Reading an antibody interface on a deaminase, one variant at a time

The target is a protein labelled Deaminase, possibly one domain of a longer chain: MAARSKSVFTNEAPRPIGPYSQAIVCGDFVFCSGQIGLDPIAGVIVGKTAGEQAERALLNLRAVLNTAGSELSHVVKVTLYLKSMKDFDEVNQVYARHFSDGKPARSTVEVSELPKNALVEIDAIAEVR
The starting binder is an antibody Fv, with heavy-chain residues marked H: and light-chain residues marked L:, each chain numbered sequentially: VH: EVQLQQSGAELVRPGALVKLSCKASGFIFTSSNIHWVKQRPEQGLELIGWIDLWEGIAIYDPKFQDKASITADTSSNTAYLQLSSLTSEDTAVYYCARIADDMEIYWGQGTTLTVSS VL: DIKMTQSPSSMSASLGESVTITCKASRDIKNYISWYQQKPWKSPKTLIYYANKLADGVPSRFSGSGSGQDYSLTISSLESDDTATYYCLQYYLQIWTFGSGTKLELK

Predicted starting complex, target first:
């Protein structure tokens, strides 16, 4: 019945400019909003390549997860959203560096458009501990 | 080249409403934010607010919350600053500005607003 | 809210000298500071962004330094074209705040 959910906020990730939270903790899980390669303060995309944007997006996800009492190694599901599948190898190399210890379940899709014309967006579901 | 082209000078009466424009080119409009800045000689530079062009949501400095309305038209790559209930304190030069992806800030040329009876 | 205290408010210097303008933030702004030059009748021109990065087309005799709460703009080898007012800006918070400006005159 009642969800025991709690919103997550940190200044180390981009401030939500819209009707969403950076993440929601519900039960034993953290449900993260998708991250694009935004500078957490200036709110602009950083990096001209999908790999550079993926690095920033993963750093933003890590900040949110740490605030929620989790970490990247506790991620169980990832979705990669790519503007172009041509960028997959570049993004995957960056991704692999951040998930070297654990290998979460993953979906990868090509999309017609991403927020702020980003080249990549990454979301995650993780365990709290 | 990144450009922010602002509308021309305005001379208006107290109590009126004015809408200033800032037309952008040389970058993808919706990937950015537009900031509006007021400058008076004795008061210096003050941020009025800014708009997230993807979400269409504006954030205001509290002292301008009831004075200014910031909007945009993504089809024409134009941001707007509307000022209401004009007084002599609103006489100023108004700039639009944008933070680029390298953190550099680009400024429009400014619009002079004169509020006079 | 972050207060930016800029000094000096004005200064005079000779051609070829070096000058330094300072801004102190009321709290750590993590290098999110820019420096501008403004001449009469003109819009501000970005000189330095992110504390120490030179903007495109700006001569290397302009440099920025500092961290935390304390930041400086240095102009070396002053030229007559450097007569202007200089401002700092913090953009660490969503609501920007500006320094009060430094008017530089060449003797």
């Amino acid at each position: 019945m009642a969800a025991r959910s709690k919103s997550v906020f940190t200044n180390e990730a981009p401030r939500p400019i819209g009707p969403y939270s950076q993440a929601i903790v519900c039960g034993d899980f953290v449900f993260c909003s998708g991250q694009i390669g935004l500078d957490p303060i200036a709110g602009v995309i950083v990096g001209k390549t999908a790999g550079e944007q993926a690095e920033r997006a993963l750093l933003n996800l890590r900040a949110v997860l740490n605030t929620a009492g989790s970490e990247l190694s506790h991620v169980v599901k990832v979705t990669l959203y790519l503007k172009s599948m041509k960028d997959f190898d570049e993004v995957n190399q960056v991704y692999a560096r951040h998930f070297s210890d654990g290998k979460p379940a993953r979906s990868t899709v090509e999309v017609s458009e991403l927020p702020k014309n980003a080249l990549v967006e990454i979301d995650a579901i993780a365990e709290v501990r | 080249e990144v450009q922010l082209q602002q509308s021309g000078a305005e001379l208006v009466r107290p109590g009126a409403l004015v809408k200033l424009s800032c037309k952008a080119s040389g970058f993808i409009f919706t990937s950015s934010n537009i900031h509006w800045v007021k400058q008076r000689p004795e008061q210096g530079l003050e941020l009025i607010g800014w708009i997230d062009l993807w979400e269409g949501i504006a954030i205001y400095d509290p002292k301008f919350q009831d004075k200014a309305s910031i909007t945009a038209d993504t089809s024409s790559n134009t941001a707007y600053l509307q000022l209401s209930s004009l007084t002599s304190e609103d006489t100023a030069v108004y700039y639009c500005a944008r933070i680029a992806d390298d953190m550099e800030i680009y400024w429009g040329q400014g619009t002079t607003l004169t509020v006079s009876s | 809210d972050i207060k930016m205290t800029q000094s000096p408010s004005s200064m005079s210097a000779s051609l070829g000298e070096s000058v330094t303008i300072t801004c102190k933030a009321s709290r750590d702004i993590k290098n999110y500071i820019s420096w501008y030059q403004q001449k009469p009748w003109k819009s501000p021109k970005t000189l330095i962004y992110y504390a120490n990065k030179l903007a495109d087309g700006v001569p290397s005799r302009f440099s920025g330094s500092g961290s935390g709460q304390d930041y400086s703009l240095t102009i070396s080898s002053l030229e007559s074209d450097d007569t202007a007012t200089y401002y700092c800006l913090q953009y660490y918070l969503q609501i920007w705040t500006f320094g009060s400006g430094t008017k530089l005159e060449l003797k």
Every structure and every effect described here is computed, the effects being read from how a structure prediction model rates the interface, and nothing has been measured.

The first variant makes one swap in CDR-H1, H:S32→N. It is predicted to stabilize the complex, so asparagine stays in the working design. The contacts don't explain the gain: serine only grazes target K116, and asparagine does the same. Both side chains are small, polar and uncharged, so the local chemistry changes little.

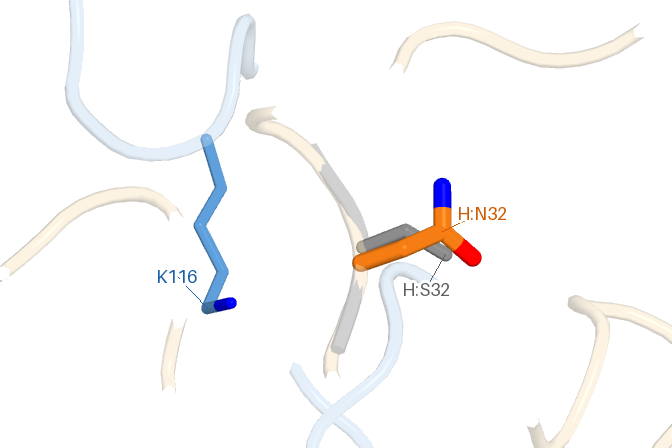
Close-up of H:S32→N, with the old side chain gray, the new one orange and target K116 blue. Throughout, dashed lines are the polar contacts of just the one model drawn; a bond that most other predictions lack is treated as absent in the text.

The next variant turns to CDR-L3 with L:I95→P. It ranks lower than the working design, which stays as it was. Neither isoleucine nor proline has a steady contact with the target, but the neighboring L:Q94 loses its packing on target R15, while H:S31 now packs on target K116. Proline is unusually rigid, so it may disturb the loop that carries L:Q94; that is an inference.

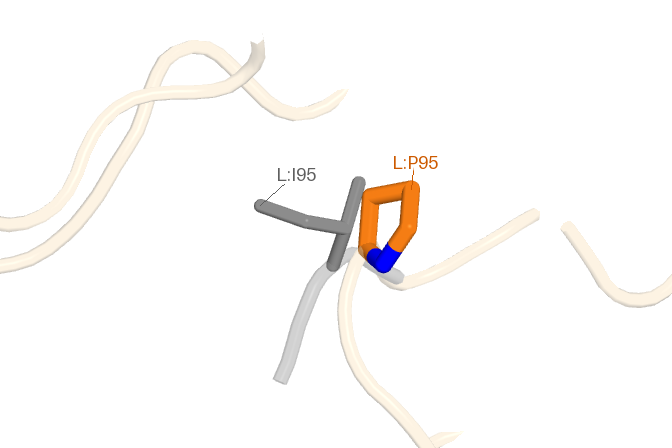
Close-up of L:I95→P, where no target residue is close enough to be drawn.

Two swaps come together here: H:M103→F in CDR-H3 and L:K30→R in CDR-L1. Computed binding is essentially unchanged, and neither swap is kept. Methionine packs on target D39 and A42; phenylalanine keeps both and adds V44. On the light chain, lysine merely brushes target E12, whereas arginine forms a salt bridge with it, as opposite charges can. Extra contacts on paper don't always bring a computed gain, and the pair can't tell us whether one swap offsets the other.

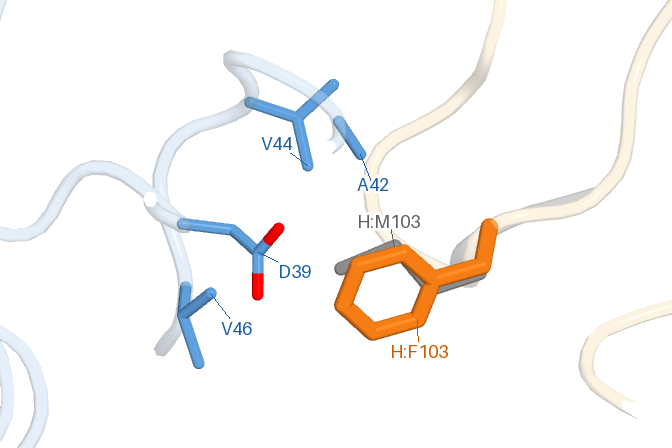
Close-up of H:M103→F, with target D39, A42, V44 and V46 shown.

Now H:N33→R in CDR-H1 is paired with H:D101→I in CDR-H3. Together they are computed to be strongly unfavorable, and the working design is retained. Asparagine 33 hydrogen-bonds to target K116, but arginine puts a second positive charge near that lysine, a likely source of repulsion. Aspartate 101 has a salt bridge with target K48; isoleucine gives that up and packs on target I45, G47 and K48 instead. The variant doesn't separate the two effects.

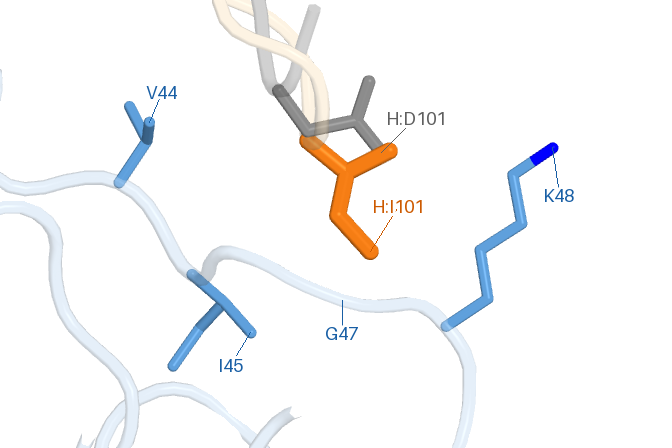
Close-up of H:D101→I, with target V44, I45, G47 and K48 shown.

The next pair is H:A100→D in CDR-H3 and L:Y32→R in CDR-L1. Predicted affinity decreases sharply, and both swaps are dropped. Position H:100 only skims target V44 before and after. The larger change is at L:32, where tyrosine hydrogen-bonds to target D39 and packs on D39 and I41. Arginine trades all of this for a salt bridge with target E12. Losing an aromatic surface beside a greasy isoleucine may cost more than the new charge pair returns, though the aspartate could also contribute.

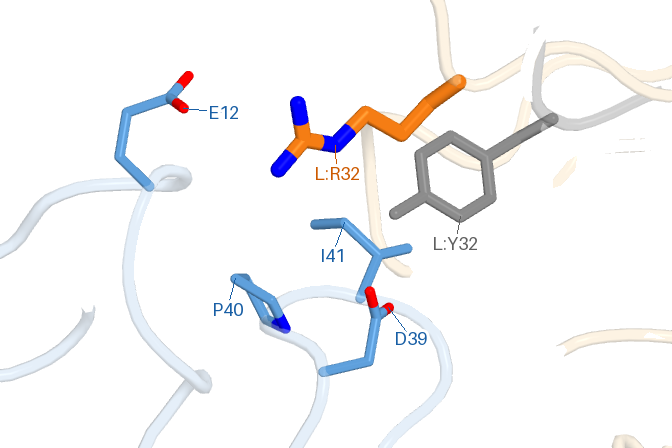
Close-up of L:Y32→R, with target E12, D39, P40 and I41 shown.

Three swaps follow at once: H:S31→Y in CDR-H1, H:W50→R in CDR-H2 and L:Y92→R in CDR-L3. The variant ranks far lower, and the working design stands. In that design the side chain of H:S31 hydrogen-bonds to the backbone of target K116 and also to target N117, H:W50 packs on target I17, and L:Y92 packs on target I41. None of the replacements is placed reliably by the model, so their new contacts can't be read. Two arginines in place of aromatic rings beside isoleucines look like a poor match, but the blame can't be divided.

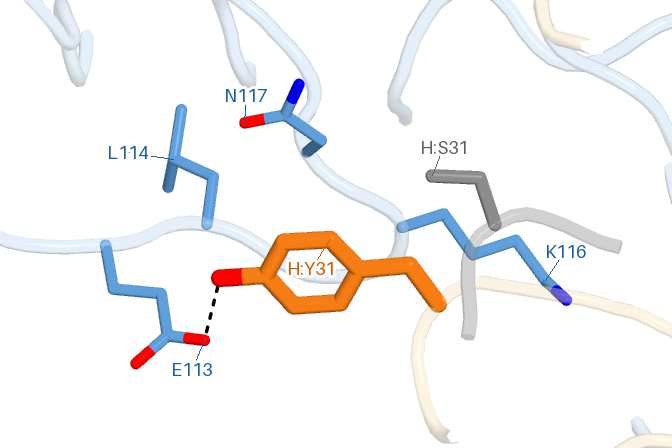
Close-up of H:S31→Y, with target E113, L114, K116 and N117 shown.

Another triple stays on the heavy chain: H:T30→I in CDR-H1, with H:D52→N and H:I57→R in CDR-H2. It is predicted to destabilize the complex severely, and none of the three is kept. Threonine 30 hydrogen-bonds to target N117, aspartate 52 packs on target I17 and forms a salt bridge with target K116, and isoleucine 57 also packs on I17. The new side chains have no dependable position. Asparagine carries no charge to pair with the lysine, and arginine is a charged substitute for a greasy residue; either could hurt, and the variant doesn't say which does.

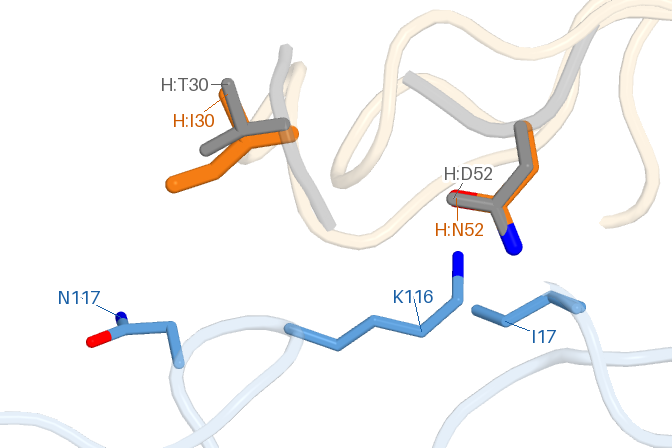
Close-up of H:D52→N and H:T30→I, with target I17, K116 and N117 shown.

A single swap returns to CDR-L1: L:Y32→Q. Computed binding goes down by a large margin, and tyrosine remains. With nothing else altered, the drop belongs to this position. Tyrosine offers both a hydrogen bond to target D39 and an aromatic face for D39 and I41. Glutamine is polar but has no ring, and the model can't settle where it goes. The likely lesson is that polarity alone doesn't replace tyrosine here.

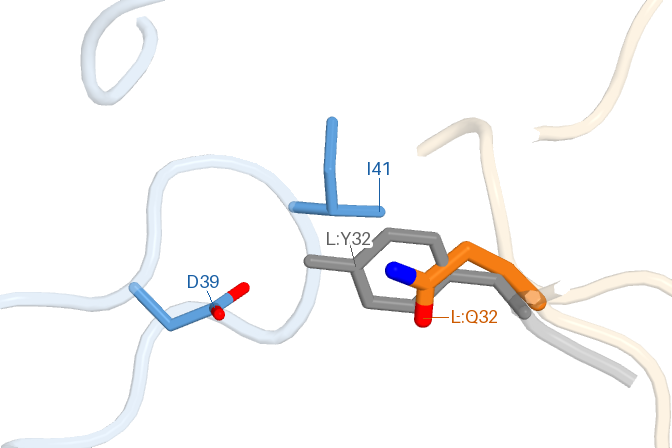
Close-up of L:Y32→Q, with target D39 and I41 shown.

The next variant combines H:I59→V in CDR-H2 with H:A100→W in CDR-H3. It is computed to be highly unfavorable, and both swaps are discarded. Isoleucine 59 just touches target I17, and the shorter valine loses even that. Tryptophan 100 stays at the same faint contact with target V44 that alanine had, while H:I28 gains packing on target N117. These small changes don't account for so large a drop. Tryptophan is far bulkier than alanine and might be hard to accommodate, but that is only a guess.

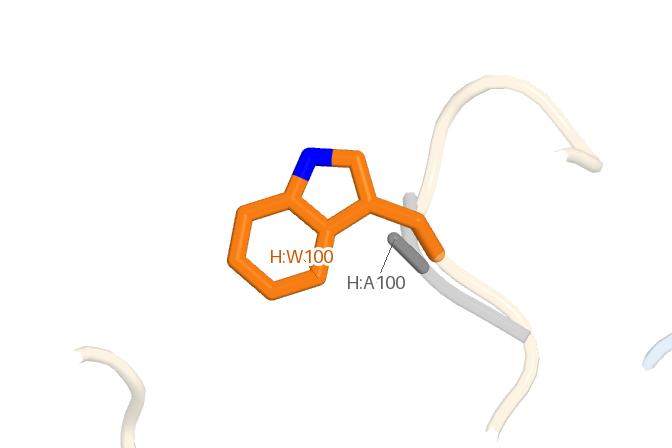
Close-up of H:A100→W, where no target residue is close enough to be drawn.

In CDR-L3, the swap is L:Y91→R, made alone. Predicted affinity falls steeply, and tyrosine is kept. Both residues make only slight contact with target I41. Elsewhere, H:T30 loses its hydrogen bond to target N117 and H:S31 packs on target K116. The direct contacts are too similar to explain the result, though a positive charge is plausibly a worse neighbor for isoleucine than an aromatic ring.

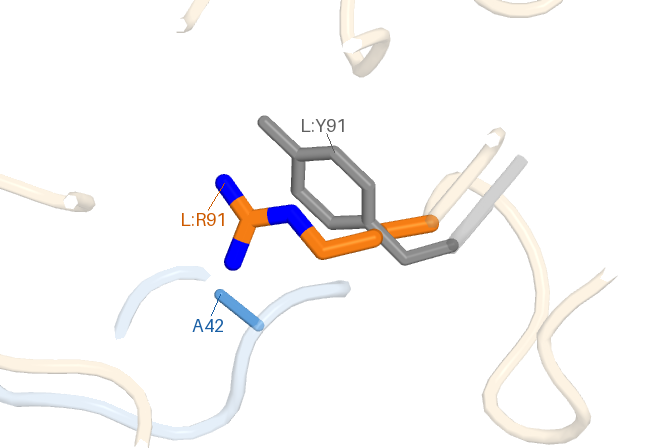
Close-up of L:Y91→R, with target A42 shown.

Two heavy-chain swaps come next, H:S31→G in CDR-H1 and H:I57→F in CDR-H2. The variant ranks much lower, so the working design is unchanged. Glycine has no side chain with which to replace serine's hydrogen bonds to the backbone of target K116 and to target N117. Isoleucine 57 packs on target I17, but phenylalanine, though also greasy, isn't confidently placed. The lost hydrogen bonds offer one likely reason; the share due to phenylalanine is unknown.

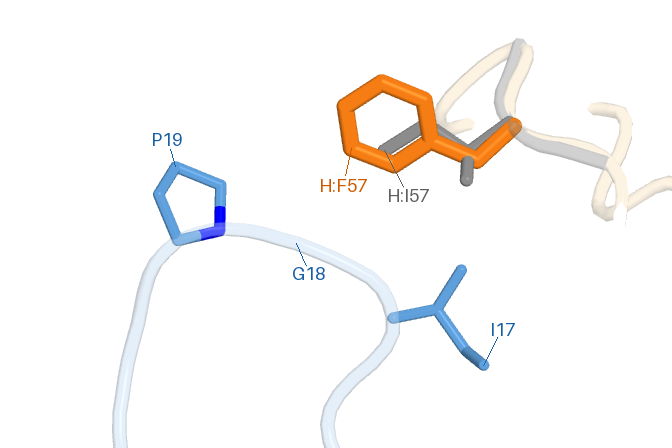
Close-up of H:I57→F, with target I17, G18 and P19 shown.

This variant pairs H:D52→Y in CDR-H2 with H:I99→M in CDR-H3. It is predicted to destabilize the complex, and neither swap is adopted. Tyrosine 52 still packs on target I17 but can't keep the salt bridge with target K116. H:E55 picks up a salt bridge with that lysine instead, yet H:N33 loses its hydrogen bond to it and H:W50 loses its packing on I17. Methionine 99 shifts from target A42 to V44. On the light chain, L:L93 gains packing on target I41, and L:Q94 moves from R15 to A42. A replacement charge pair evidently doesn't make up for the whole rearrangement.

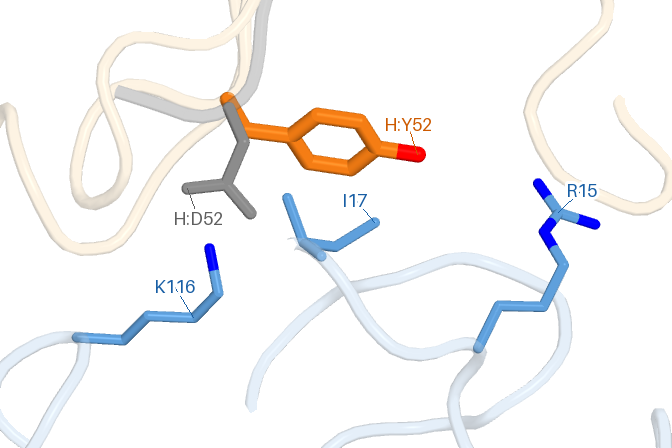
Close-up of H:D52→Y, with target R15, I17 and K116 shown.

H:D101→S tests CDR-H3 on its own. Computed binding holds about level, and aspartate stays in the working design. The salt bridge with target K48 disappears, leaving serine with only light touches on target V44, I45 and V46. This charge pair therefore seems to add little in the model. The result also suggests that its loss alone doesn't explain the steep drop seen when H:D101→I was joined to H:N33→R, although isoleucine isn't serine.

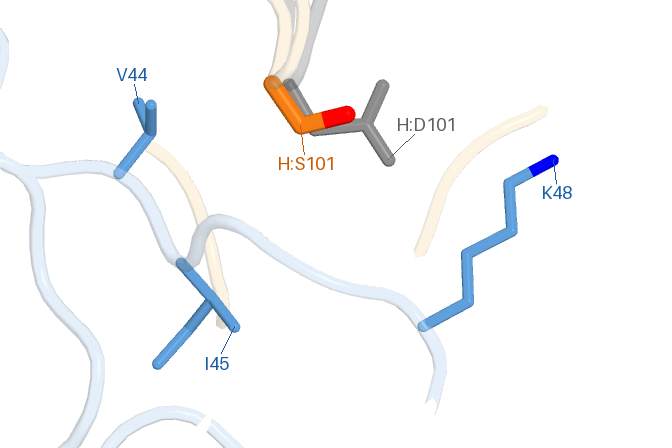
Close-up of H:D101→S, with target V44, I45 and K48 shown.

Three heavy-chain swaps arrive together: H:W54→K and H:E55→M in CDR-H2, and H:A100→V in CDR-H3. They are computed to be very unfavorable as a set, and all are left out. Tryptophan 54 covers a broad patch of the target, packing on E113, L114, P115 and K116. Glutamate 55 lightly touches target I17, and alanine 100 does the same to V44. No replacement has a trustworthy position. Lysine lacks tryptophan's wide aromatic surface, which may matter most, but the set doesn't isolate it.

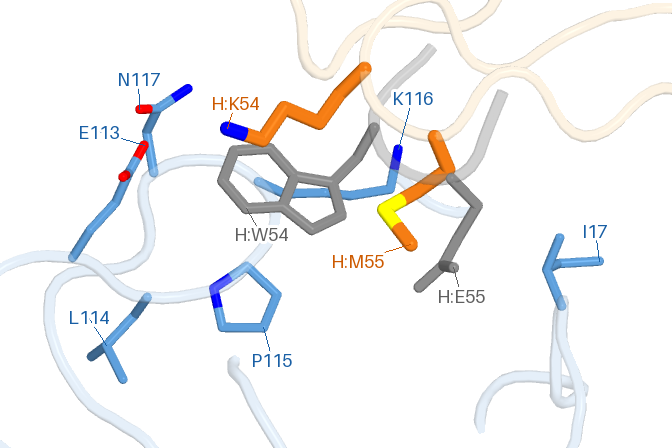
Close-up of H:W54→K and H:E55→M, with the variant laid onto the earlier design's pose and target I17, E113, L114, P115, K116 and N117 shown.

Three phenylalanines enter in the next variant: H:M103→F in CDR-H3, L:I33→F in CDR-L1 and L:Y91→F in CDR-L3. The trio is predicted to stabilize the complex, and all three join the working design. Phenylalanine 103 keeps methionine's packing on target D39 and A42 and extends it to V44 and V46. L:F91 grazes target I41 and A42, while position L:33 has no steady target contact before or after. The added greasy surface at H:103 may help, but the same swap brought no gain alongside L:K30→R, so credit stays with the trio.

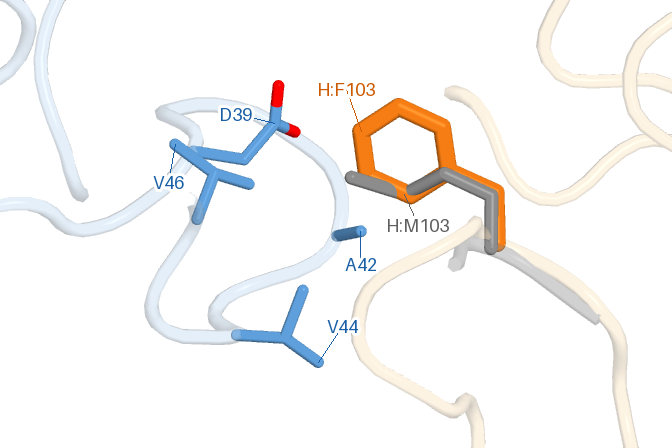
Close-up of H:M103→F, with target D39, A42, V44 and V46 shown.

H:S31→L is a lone swap in CDR-H1. The variant ranks far below the working design, and serine is retained. Leucine packs on target K116 and N117 but can't form serine's side-chain hydrogen bonds to the K116 backbone and to N117. Other contacts go too: the hydrogen bonds from H:T30 to N117 and from H:N33 to K116, and the packing of H:W54 on target L114. A greasy side chain seems a poor trade for a small polar one here.

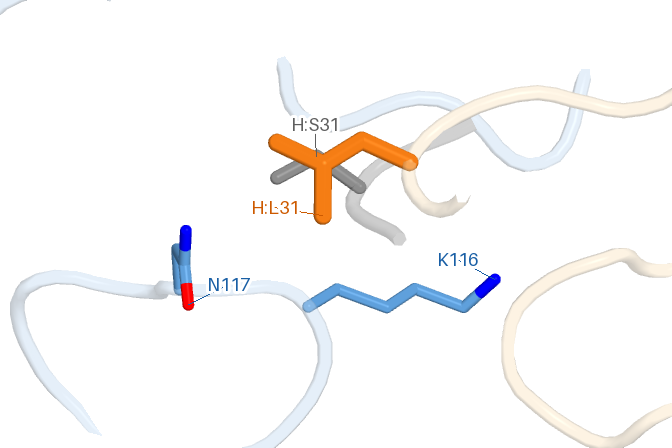
Close-up of H:S31→L, with target K116 and N117 shown.

The next two swaps are H:G56→L in CDR-H2 and L:L93→D in CDR-L3. Together they are computed to be favorable, and both are carried forward. None of the four side chains, old or new, has a steady contact with the target, so the contacts don't explain the improvement. Nor can the pair show which swap matters.

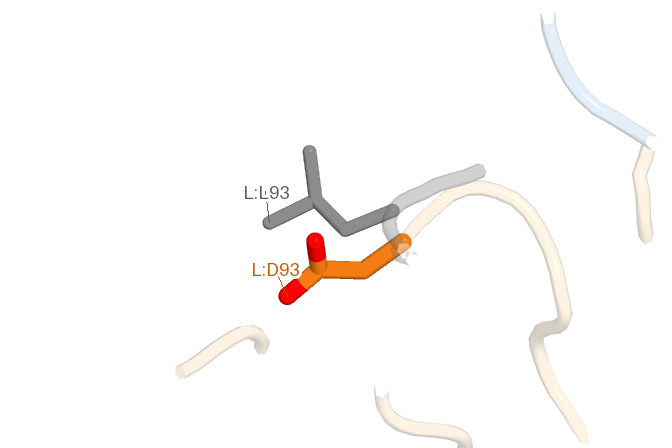
Close-up of L:L93→D, where no target residue is close enough to be drawn.

The working design now carries H:S32→N, H:G56→L, H:M103→F, L:I33→F, L:Y91→F and L:L93→D. It is the best of the series, and its predicted affinity is far higher than that of the starting binder: VH: EVQLQQSGAELVRPGALVKLSCKASGFIFTSNNIHWVKQRPEQGLELIGWIDLWELIAIYDPKFQDKASITADTSSNTAYLQLSSLTSEDTAVYYCARIADDFEIYWGQGTTLTVSS VL: DIKMTQSPSSMSASLGESVTITCKASRDIKNYFSWYQQKPWKSPKTLIYYANKLADGVPSRFSGSGSGQDYSLTISSLESDDTATYYCLQFYDQIWTFGSGTKLELK

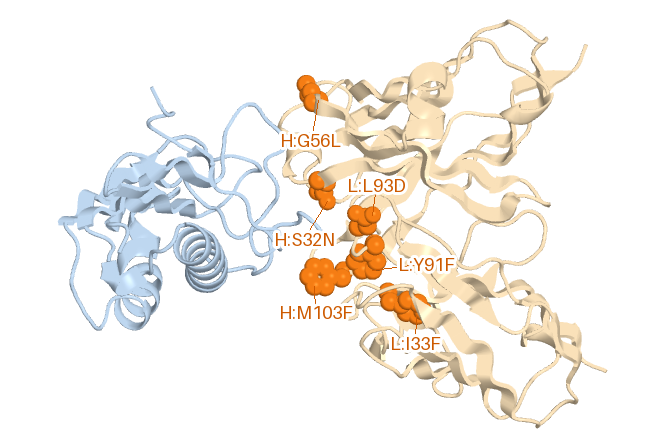
The whole final complex, with the target pale blue, the binder pale orange and the side chains that differ from the start as orange spheres.

What does this target want from a binder? The predictions favor a small polar residue at H:31, where serine reaches target K116 and N117; leucine alone is costly, and glycine and tyrosine both appear in losing groups. They favor tyrosine at L:32, which serves target D39 and I41 at once. At L:91 they favor an uncharged aromatic: arginine alone does badly, while phenylalanine belongs to a trio that gains.

Around target K116, aspartate at H:52 and asparagine at H:33 look worth keeping, and added positive charge looks risky. Greasy H:W50 and H:I57 suit target I17, and the broad H:W54 suits the stretch from E113 to K116. The evidence at these positions comes only from combined swaps, so it is suggestive. The same holds for keeping H:100 small, since aspartate, tryptophan and valine there all appear in losing groups.

Phenylalanine at H:103 fits the greasy patch around target A42, V44 and V46, though its own benefit is unproven. H:101 is more forgiving, as serine does about as well as aspartate. Proline at L:95 is best avoided. Finally, H:S32→N helps on its own without a clear new contact, a reminder that a contact list doesn't capture everything the model rewards.